The starting design was a 79-residue minibinder with four helices, set against a mostly helical surface of a TetR family transcriptional regulator from Crocosphaera watsonii.

Target sequence: MPKPNKRPEIIIACQELLQKEGYQSLNMLAVAEKCEIAVSGLYYHFKNKDDLIKETIISYKNTFQSILTEIEREKDARKCLERLIDVYYLVLEPNNNKVCICVSLMNEFNTLPRPIIEELKSFCDLQVEWIVKVFQKTNPISQSEAAMLVAAFQNFMATARLRENAKYFKV

Starting binder sequence: MEEEEEVDPEKVALYILTTLKIFGLDPDEIKILLKQQLNNSNFVRALKFKGFSDSIIQQFLSALRKILKELEEEEDEDD

In silico complex, binder last:
């Protein structure tokens, strides 16, 4: 028997607010308003702000995994990396001040609860492991080298957005 | 299992440069971006989050500074 499920809409709203405003600024009232539900309806699905954020990271990671699976159909490892950088770039919305969840949350990581840190690490590991896999046949790189690349490009894209240099990263 | 894999920060820095060129940035744009990142505490924070030691981070930043210097010297020679 199906039941009404606002949970996916709430997660999408949380994701957008995290990308725009970050962890400290995230407000349960703002999420509820974006979904057009009462705050009590929000608390029906999630215990608190941190529970919602954790589930939002899990959802974002799953979507990202699907994108990576599609990208790896490209046989050229360099093209795969270019497509990953395009994904990081497409998250940038110059008119909306929107950045990747990883960048937003890492800027505040000293204040994040451990369960959120662990999900963020899991999401970062997904990207690192994917790069290692994609380069395996051509120019193998280590886990540590891939981690260094991911950190660099995520931050380079955030910097480019803040300077409104997004036009230089045209695909 | 607790031991960190070896990383060659100079190799990674050169790979980043090559990728930025392929993505379409010219030398002036790459210099600006490198200068911004080398002064960005959030970049260092992200590297620490990934588990890199202070020593490895400094080697990587040094490699990026070397690339920046080389780009600045090439532009001067063209003038």
């Amino acid at each position: 028997m199906p039941k009404p499920n606002k949970r996916p809409e709430i997660i999408i709203a949380c994701q957008e607010l995290l990308q725009k405003e970050g962890y400290q600024s995230l407000n349960m009232l703002a999420v509820a308003e974006k979904c057009e539900i009462a705050v009590s309806g929000l608390y029906y699905h999630f215990k608190n702000k941190d529970d919602l954020i954790k589930e939002t990271i899990i959802s974002y990671k799953n979507t990202f995994q699907s994108i990576l699976t599609e990208i790896e159909r490209e046989k050229d490892a360099r093209k795969c990396l270019e497509r990953l950088i395009d994904v990081y770039y497409l998250v940038l919305e110059p008119n909306n001040n929107k950045v990747c969840i990883c960048v937003s949350l890492m800027n505040e990581f000293n204040t994040l609860p451990r369960p959120i840190i662990e999900e963020l690490k899991s999401f970062c590991d997904l990207q690192v492991e994917w790069i290692v896999k994609v380069f395996q046949k051509t120019n193998p790189i280590s886990q540590s080298e891939a981690a260094m690349l991911v950190a660099a490009f995520q931050n380079f894209m955030a910097t480019a957005r803040l300077r409104e240099n997004a036009k230089y990263f045209k695909v | 299992m607790e031991e960190e894999e070896e990383v060659d920060p100079e190799k990674v820095a050169l790979y980043i440069l090559t990728t930025l060129k392929i993505f379409g940035l010219d030398p002036d744009e790459i210099k600006i971006l490198l200068k911004q990142q080398l002064n960005n505490s959030n970049f260092v924070r992200a590297l620490k989050f990934k588990g890199f030691s202070d020593s490895i981070i400094q080697q990587f930043l040094s490699a990026l500074r070397k690339i920046l210097k080389e780009l600045e010297e090439e532009e001067d020679e063209d003038d």

The binder's first helix laid Val12, Ile16, Leu20 and Phe23 along a hydrophobic stretch of the target that included Met148, Leu149, Phe153, Phe156 and Ile85. From the second helix, Gln37 hydrogen bonded to the target's Thr159 and the backbone of its Asn155. The third helix placed Phe43 on the target's Ala152 and Phe49 in a patch around its Met106, while the fourth brought Phe60 to the target's Met148. All structures and outcomes here were computed, and none was tested in the laboratory.

The first trial changed the binder's glutamine 36 to glycine and phenylalanine 43 to histidine. Gln36 had rested against the target's Thr159 and Arg163, and Phe43 against its Ala152 and Asn155. The pair came out far behind the starting design in the prediction, and the binder could not be placed reliably. Glycine tends to loosen a helix and histidine is more polar than phenylalanine, so either could have been responsible.

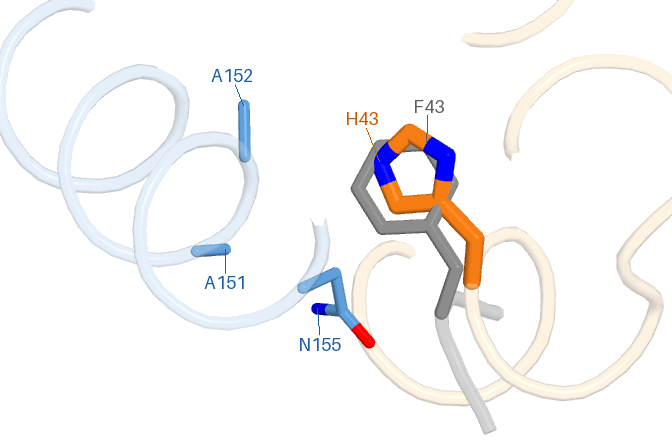
Phenylalanine 43 to histidine, with the old side chain gray, the new one orange, and the target's Ala151, Ala152 and Asn155 blue. Only one of the repeated predictions is pictured each time, with dashes for its possible hydrogen bonds; a bond that most other predictions lack is treated as absent in the text.

The second trial combined aspartate 8 to leucine with asparagine 42 to tyrosine. Asp8, in the binder's opening loop, had made a backbone hydrogen bond to the target's Glu145, and Asn42, in the third helix, had hydrogen bonded to the target's Asn107. Predicted affinity was lower. No dependable bound arrangement emerged; larger, less polar side chains may have suited these polar neighbours poorly, but their effects could not be separated.

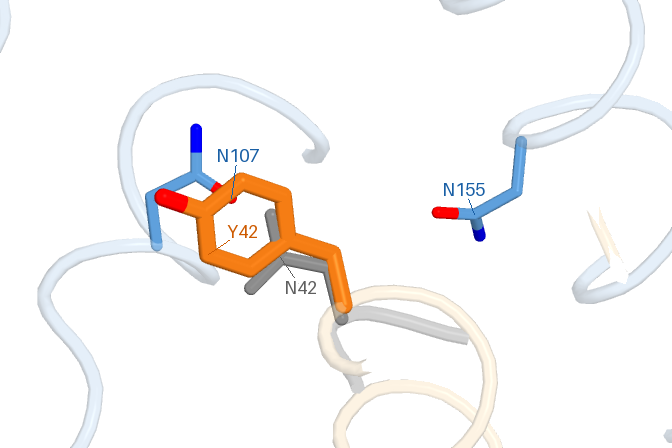
Asparagine 42 to tyrosine, beside the target's Asn107 and Asn155.

Two binder loop positions changed in the third trial, glutamate 4 to isoleucine and asparagine 40 to glutamate. Glu4 had no consistent partner, and Asn40 only grazed the target's Asn155 and Thr159. The combination was predicted to impair binding. Ile4 brushed the target's Ser144, and Glu40 made no lasting contact. Elsewhere, the binder's Tyr15 gained hydrogen bonding to the target's Asn139, while Ile16 left the target's Phe153. These mixed shifts did not clearly explain the result.

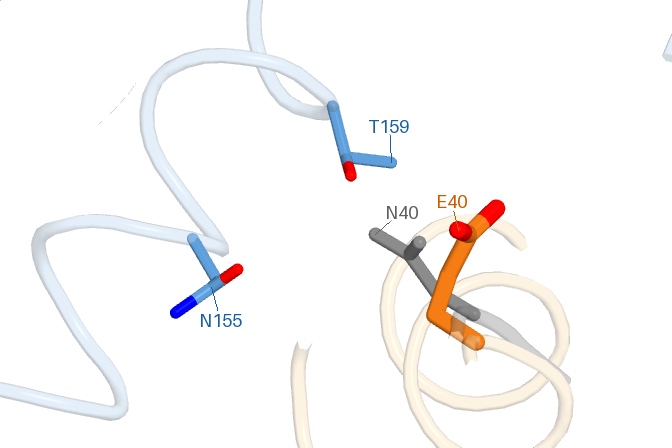
Asparagine 40 to glutamate, with the target's Asn155 and Thr159.

The fourth trial changed phenylalanine 49 to tryptophan in the third helix, where the original ring lay among the target's Met106, Phe109, Ile117, Leu120 and Lys121. The predicted effect was negative. Of those partners Trp49 kept only Phe109, and the binder's neighbouring Lys50 lost the target's Cys124 and Ala147. The larger ring probably did not fit the space that phenylalanine had filled.

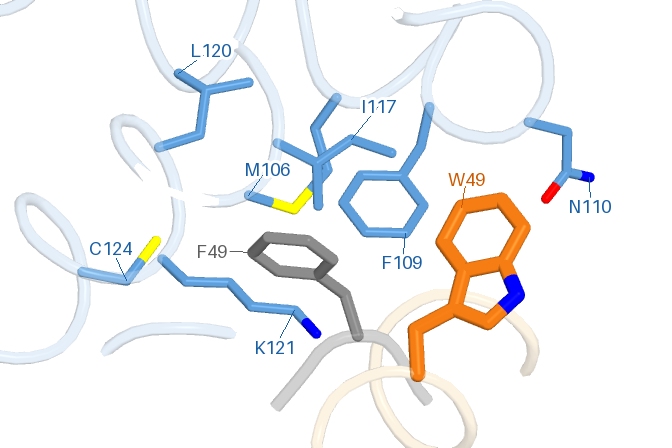
Phenylalanine 49 to tryptophan, with target residues including Met106, Phe109, Ile117, Leu120 and Lys121.

In the fifth trial, phenylalanine 60 to proline replaced the fourth-helix residue that leaned on the target's Met148. This was predicted to be very harmful, and the binder's position became uncertain. Proline lacks the backbone amide hydrogen that a helix uses for hydrogen bonding, so it may have disturbed the fold as well as removing an aromatic contact.

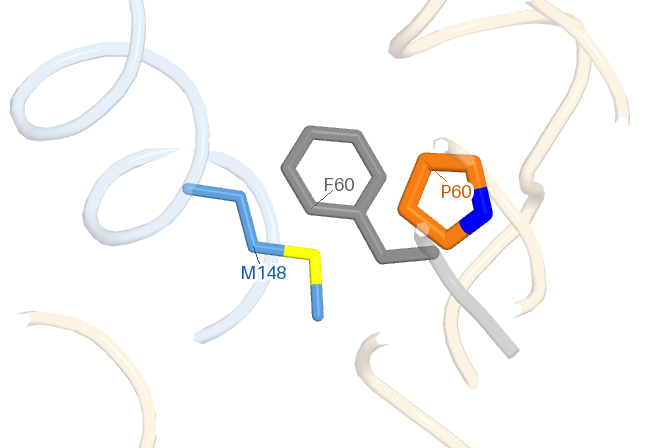
Phenylalanine 60 to proline, next to the target's Met148.

The sixth trial paired leucine 20 to serine with asparagine 42 to alanine. Leu20 had sat against the target's Phe153 and Phe156, and Asn42 had bonded to its Asn107. The variant came out behind in the prediction, with no trustworthy model of the complex. Serine would cover those aromatic rings poorly, and alanine cannot form a side-chain hydrogen bond, so both mutations were plausible causes.

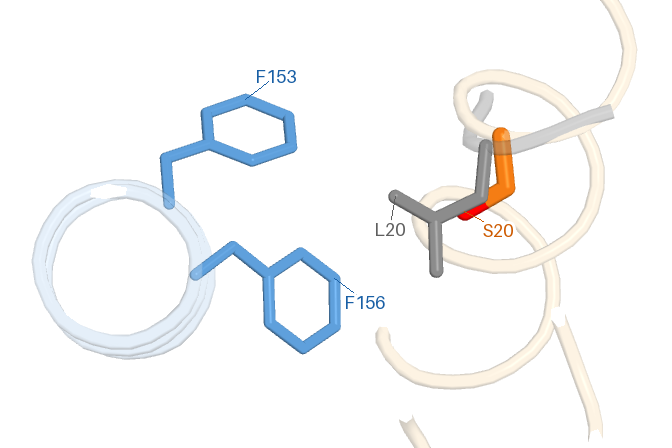
Leucine 20 to serine, with the target's Phe153 and Phe156.

The seventh trial reversed a charge in the second helix, glutamate 29 to lysine, at a position touching the target's Tyr168. The mutation was predicted to be harmless but brought no gain, so the starting design remained the current lead. Lys29 still lay against the same tyrosine, which suggested that this contact depended little on the sign of the charge.

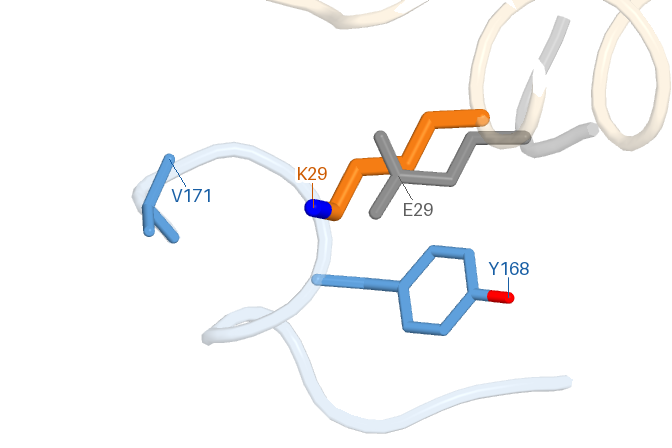
Glutamate 29 to lysine, near the target's Tyr168 and Val171.

Valine 12 to tyrosine was the eighth trial. In the first helix, Val12 had nestled against the target's Glu145, Met148 and Leu149. Predicted affinity was much lower, and the binder had no well-defined placement. A site that accommodated compact valine probably lacked room for a phenol ring.

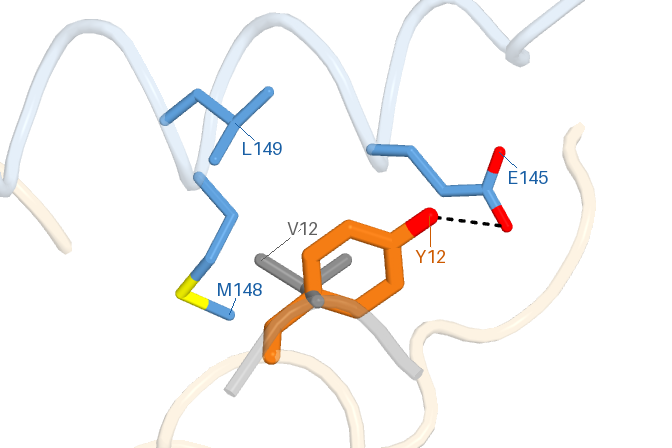
Valine 12 to tyrosine, among the target's Glu145, Met148 and Leu149.

The ninth trial changed valine 12 to glutamate together with glutamate 6 to lysine. Val12 had the same partners as before, and Glu6, in the opening loop, had made a backbone hydrogen bond to the target's Ser142. The predicted effect was strongly negative, again without a reliable complex. Glu12 would have brought a negative charge beside the target's Glu145 and its hydrophobic neighbours. Both substitutions at this position fitted a need for a small nonpolar residue, although Lys6 could also have contributed here.

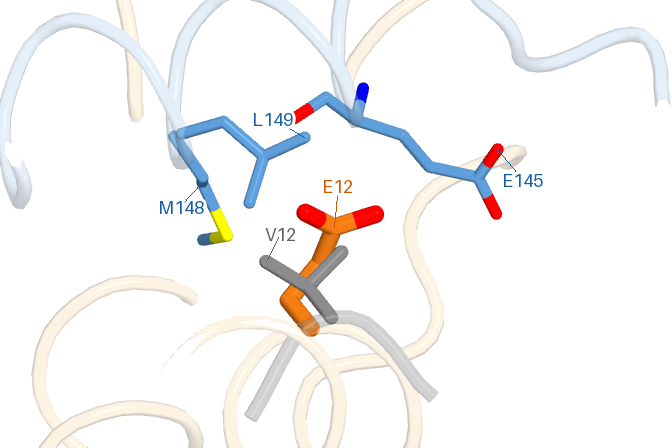
Valine 12 to glutamate, among the target's Glu145, Met148 and Leu149.

The tenth trial changed alanine 46 to serine in the third helix, where alanine had only lightly touched the target's Met106, Ala151 and Asn155. It was predicted to improve binding, and this design became the current lead. Ser46 hydrogen bonded to the target's Asn155, and nearby the binder's Leu47 and Lys50 reached the target's Ala151 and Val150, respectively. The hydroxyl seemed to supply a polar partner while adding little bulk.

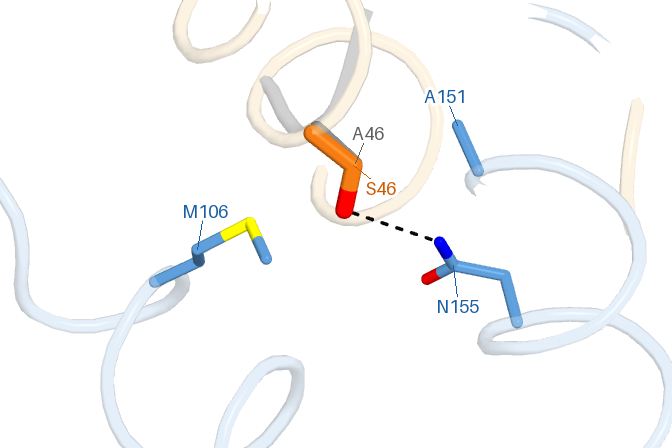
Alanine 46 to serine, with the target's Met106, Ala151 and Asn155.

With Ser46 carried forward, the eleventh trial changed phenylalanine 43 to glutamine. In the current lead, this ring covered the target's Ala151, Ala152, Asn155 and Phe156. The prediction put the variant far behind. Gln43 still touched the target's Ala152 and formed a hydrogen bond to its Asn155, but the binder's Leu47 and Lys50 lost packing along the same target helix. The new bond apparently could not repay the loss of a broad nonpolar surface, a reading also consistent with the earlier histidine variant.

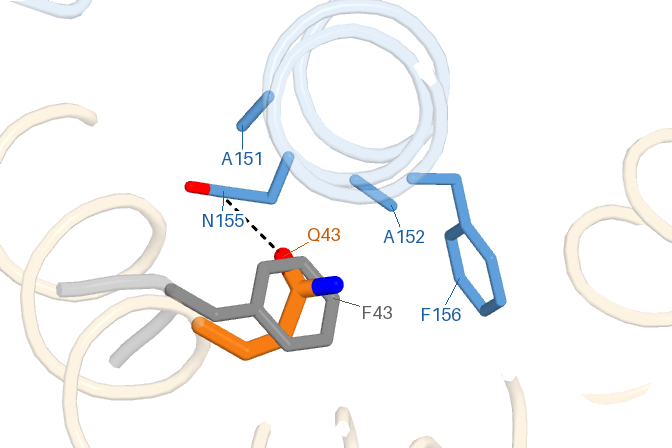
Phenylalanine 43 to glutamine, with the target's Ala151, Ala152, Asn155 and Phe156.

The twelfth trial changed tyrosine 15 to valine in the first helix. Tyr15 of the current lead lay against the target's Phe135 and Ile141. Predicted affinity was higher, and Val15 joined Ser46 in the current lead. Valine met the target's Leu149 instead, and the binder's Phe60 gained the target's Ala152, though some other contacts disappeared, including that of Ile16 with the target's Phe156. A smaller side chain may have let the binder settle more comfortably, but the contacts alone did not establish why.

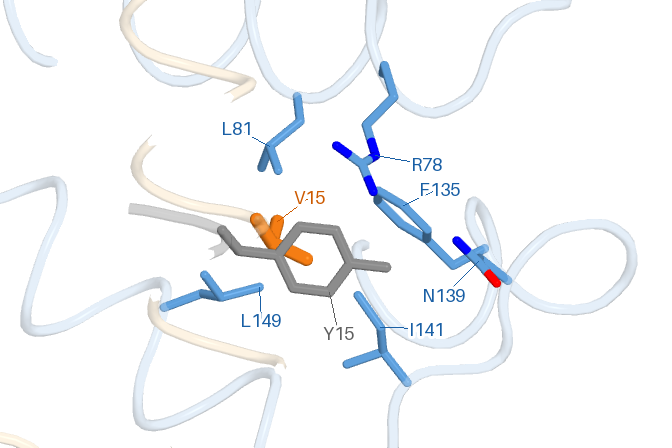
Tyrosine 15 to valine, with target residues including Phe135, Ile141 and Leu149.

Isoleucine 22 to glutamate and lysine 50 to phenylalanine came together in the thirteenth trial. In the current lead, Ile22 of the first helix touched the target's Glu82, and Lys50 of the third touched the target's Ala151. The pair was predicted to be helpful, and both mutations were carried forward. Phe50 spread across the target's Met106, Cys124, Ala147, Val150 and Ala151, whereas Glu22 sat near the like charge of the target's Glu82. Filling a hydrophobic hollow may have outweighed some repulsion, but neither mutation was tried alone.

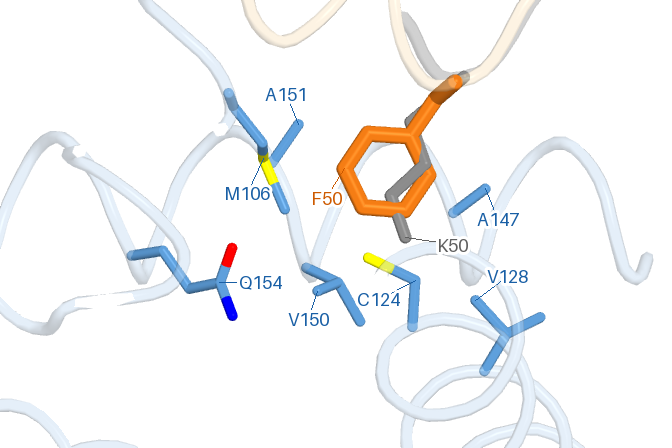
Lysine 50 to phenylalanine, with target residues including Met106, Cys124, Ala147, Val150 and Ala151.

The fourteenth trial changed glutamate 3 to asparagine in the opening loop, at a position with no persistent target contact. The predicted effect was neutral, and the mutation was not kept. Asn3 also found no partner, which probably explained the indifference; some contacts elsewhere were exchanged with no apparent net effect.

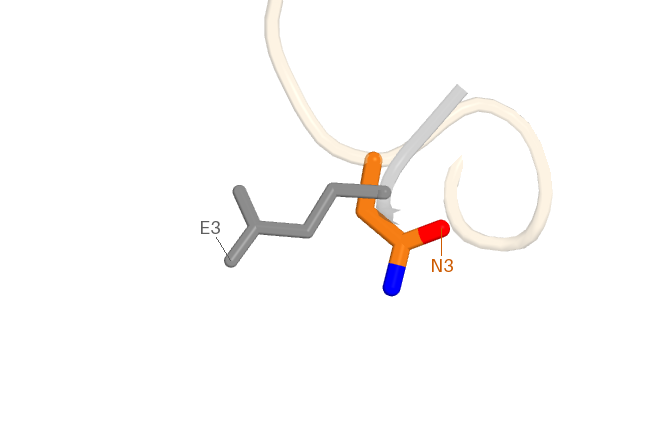
Glutamate 3 to asparagine, with no target residue close enough to be drawn.

In the fifteenth trial, leucine 34 to isoleucine altered a second-helix residue resting on the target's Phe156. It came out about level in the prediction, leaving the current lead unchanged. Ile34 retained that contact, although the binder's Phe43 lost touch with the same ring. Either isomer seemed to offer enough hydrophobic surface.

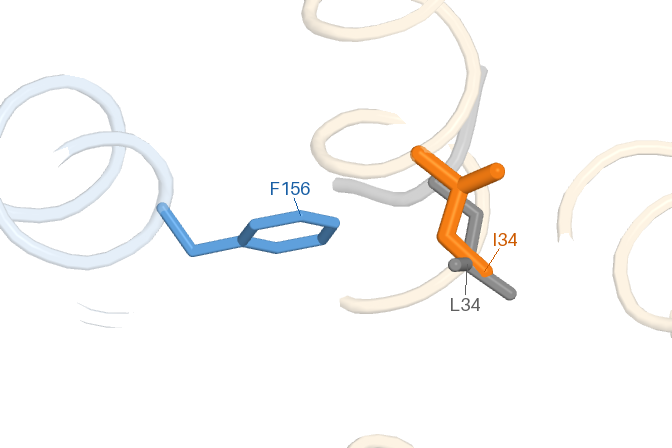
Leucine 34 to isoleucine, beside the target's Phe156.

The sixteenth trial changed glutamate 22 to glutamine, removing the binder's negative charge near the target's Glu82. Predicted affinity was essentially unchanged, so Glu22 stayed. Gln22 only skimmed the target's Arg78 and Glu82. The like charges had therefore probably cost little, and the glutamate's charge did not appear to be needed either.

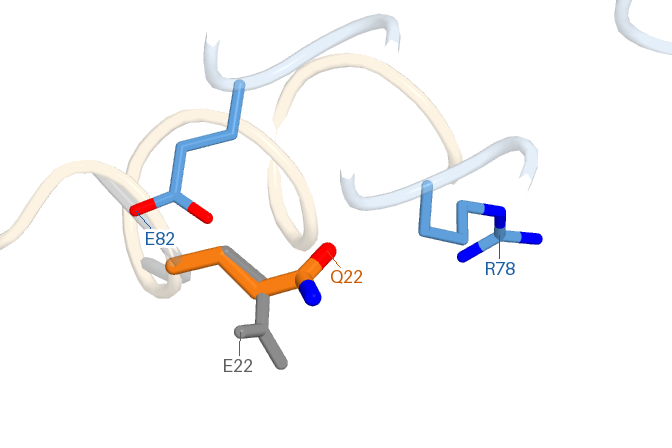
Glutamate 22 to glutamine, with the target's Arg78 and Glu82.

The best design overall was the one from the thirteenth trial, which came out far ahead of the start in the prediction and had a confidently modelled interface. It carried tyrosine 15 to valine, isoleucine 22 to glutamate, alanine 46 to serine and lysine 50 to phenylalanine.

Final binder sequence: MEEEEEVDPEKVALVILTTLKEFGLDPDEIKILLKQQLNNSNFVRSLKFFGFSDSIIQQFLSALRKILKELEEEEDEDD

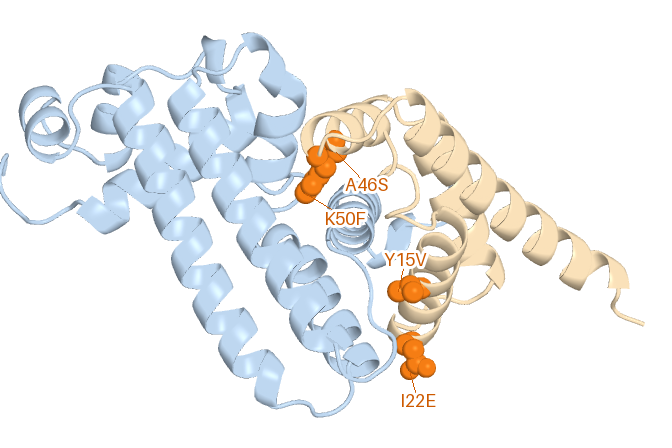
The whole final complex, with the target pale blue, the binder pale orange and the side chains that differ from the start as orange spheres.

The predictions favored a binder that covered the target's helical face from Ala147 to Phe156, and the adjoining patch around Met106, with nonpolar side chains of well-matched size. On the binder, that meant compact valines at 12 and 15 and phenylalanines at 43, 49 and 60, with leucine or isoleucine at 34. Leucine at 20 and phenylalanine at 50 fitted the same pattern, though their evidence came from paired mutations. Polar groups suited places where they had a partner and displaced no large hydrophobic residue: serine at 46 was favored beside the target's Asn155, and the binder's Gln37, never varied, retained its hydrogen bonds in the final design.

Binder positions 3, 22 and 29 tolerated the charge changes tried there. The predictions disfavored extra bulk at 12 and 49, a polar replacement for the ring at 43, and proline at 60. Less certainly, because other mutations came with them, they also argued against a negative charge at 12, glycine at 36 and the loss of asparagine at 42.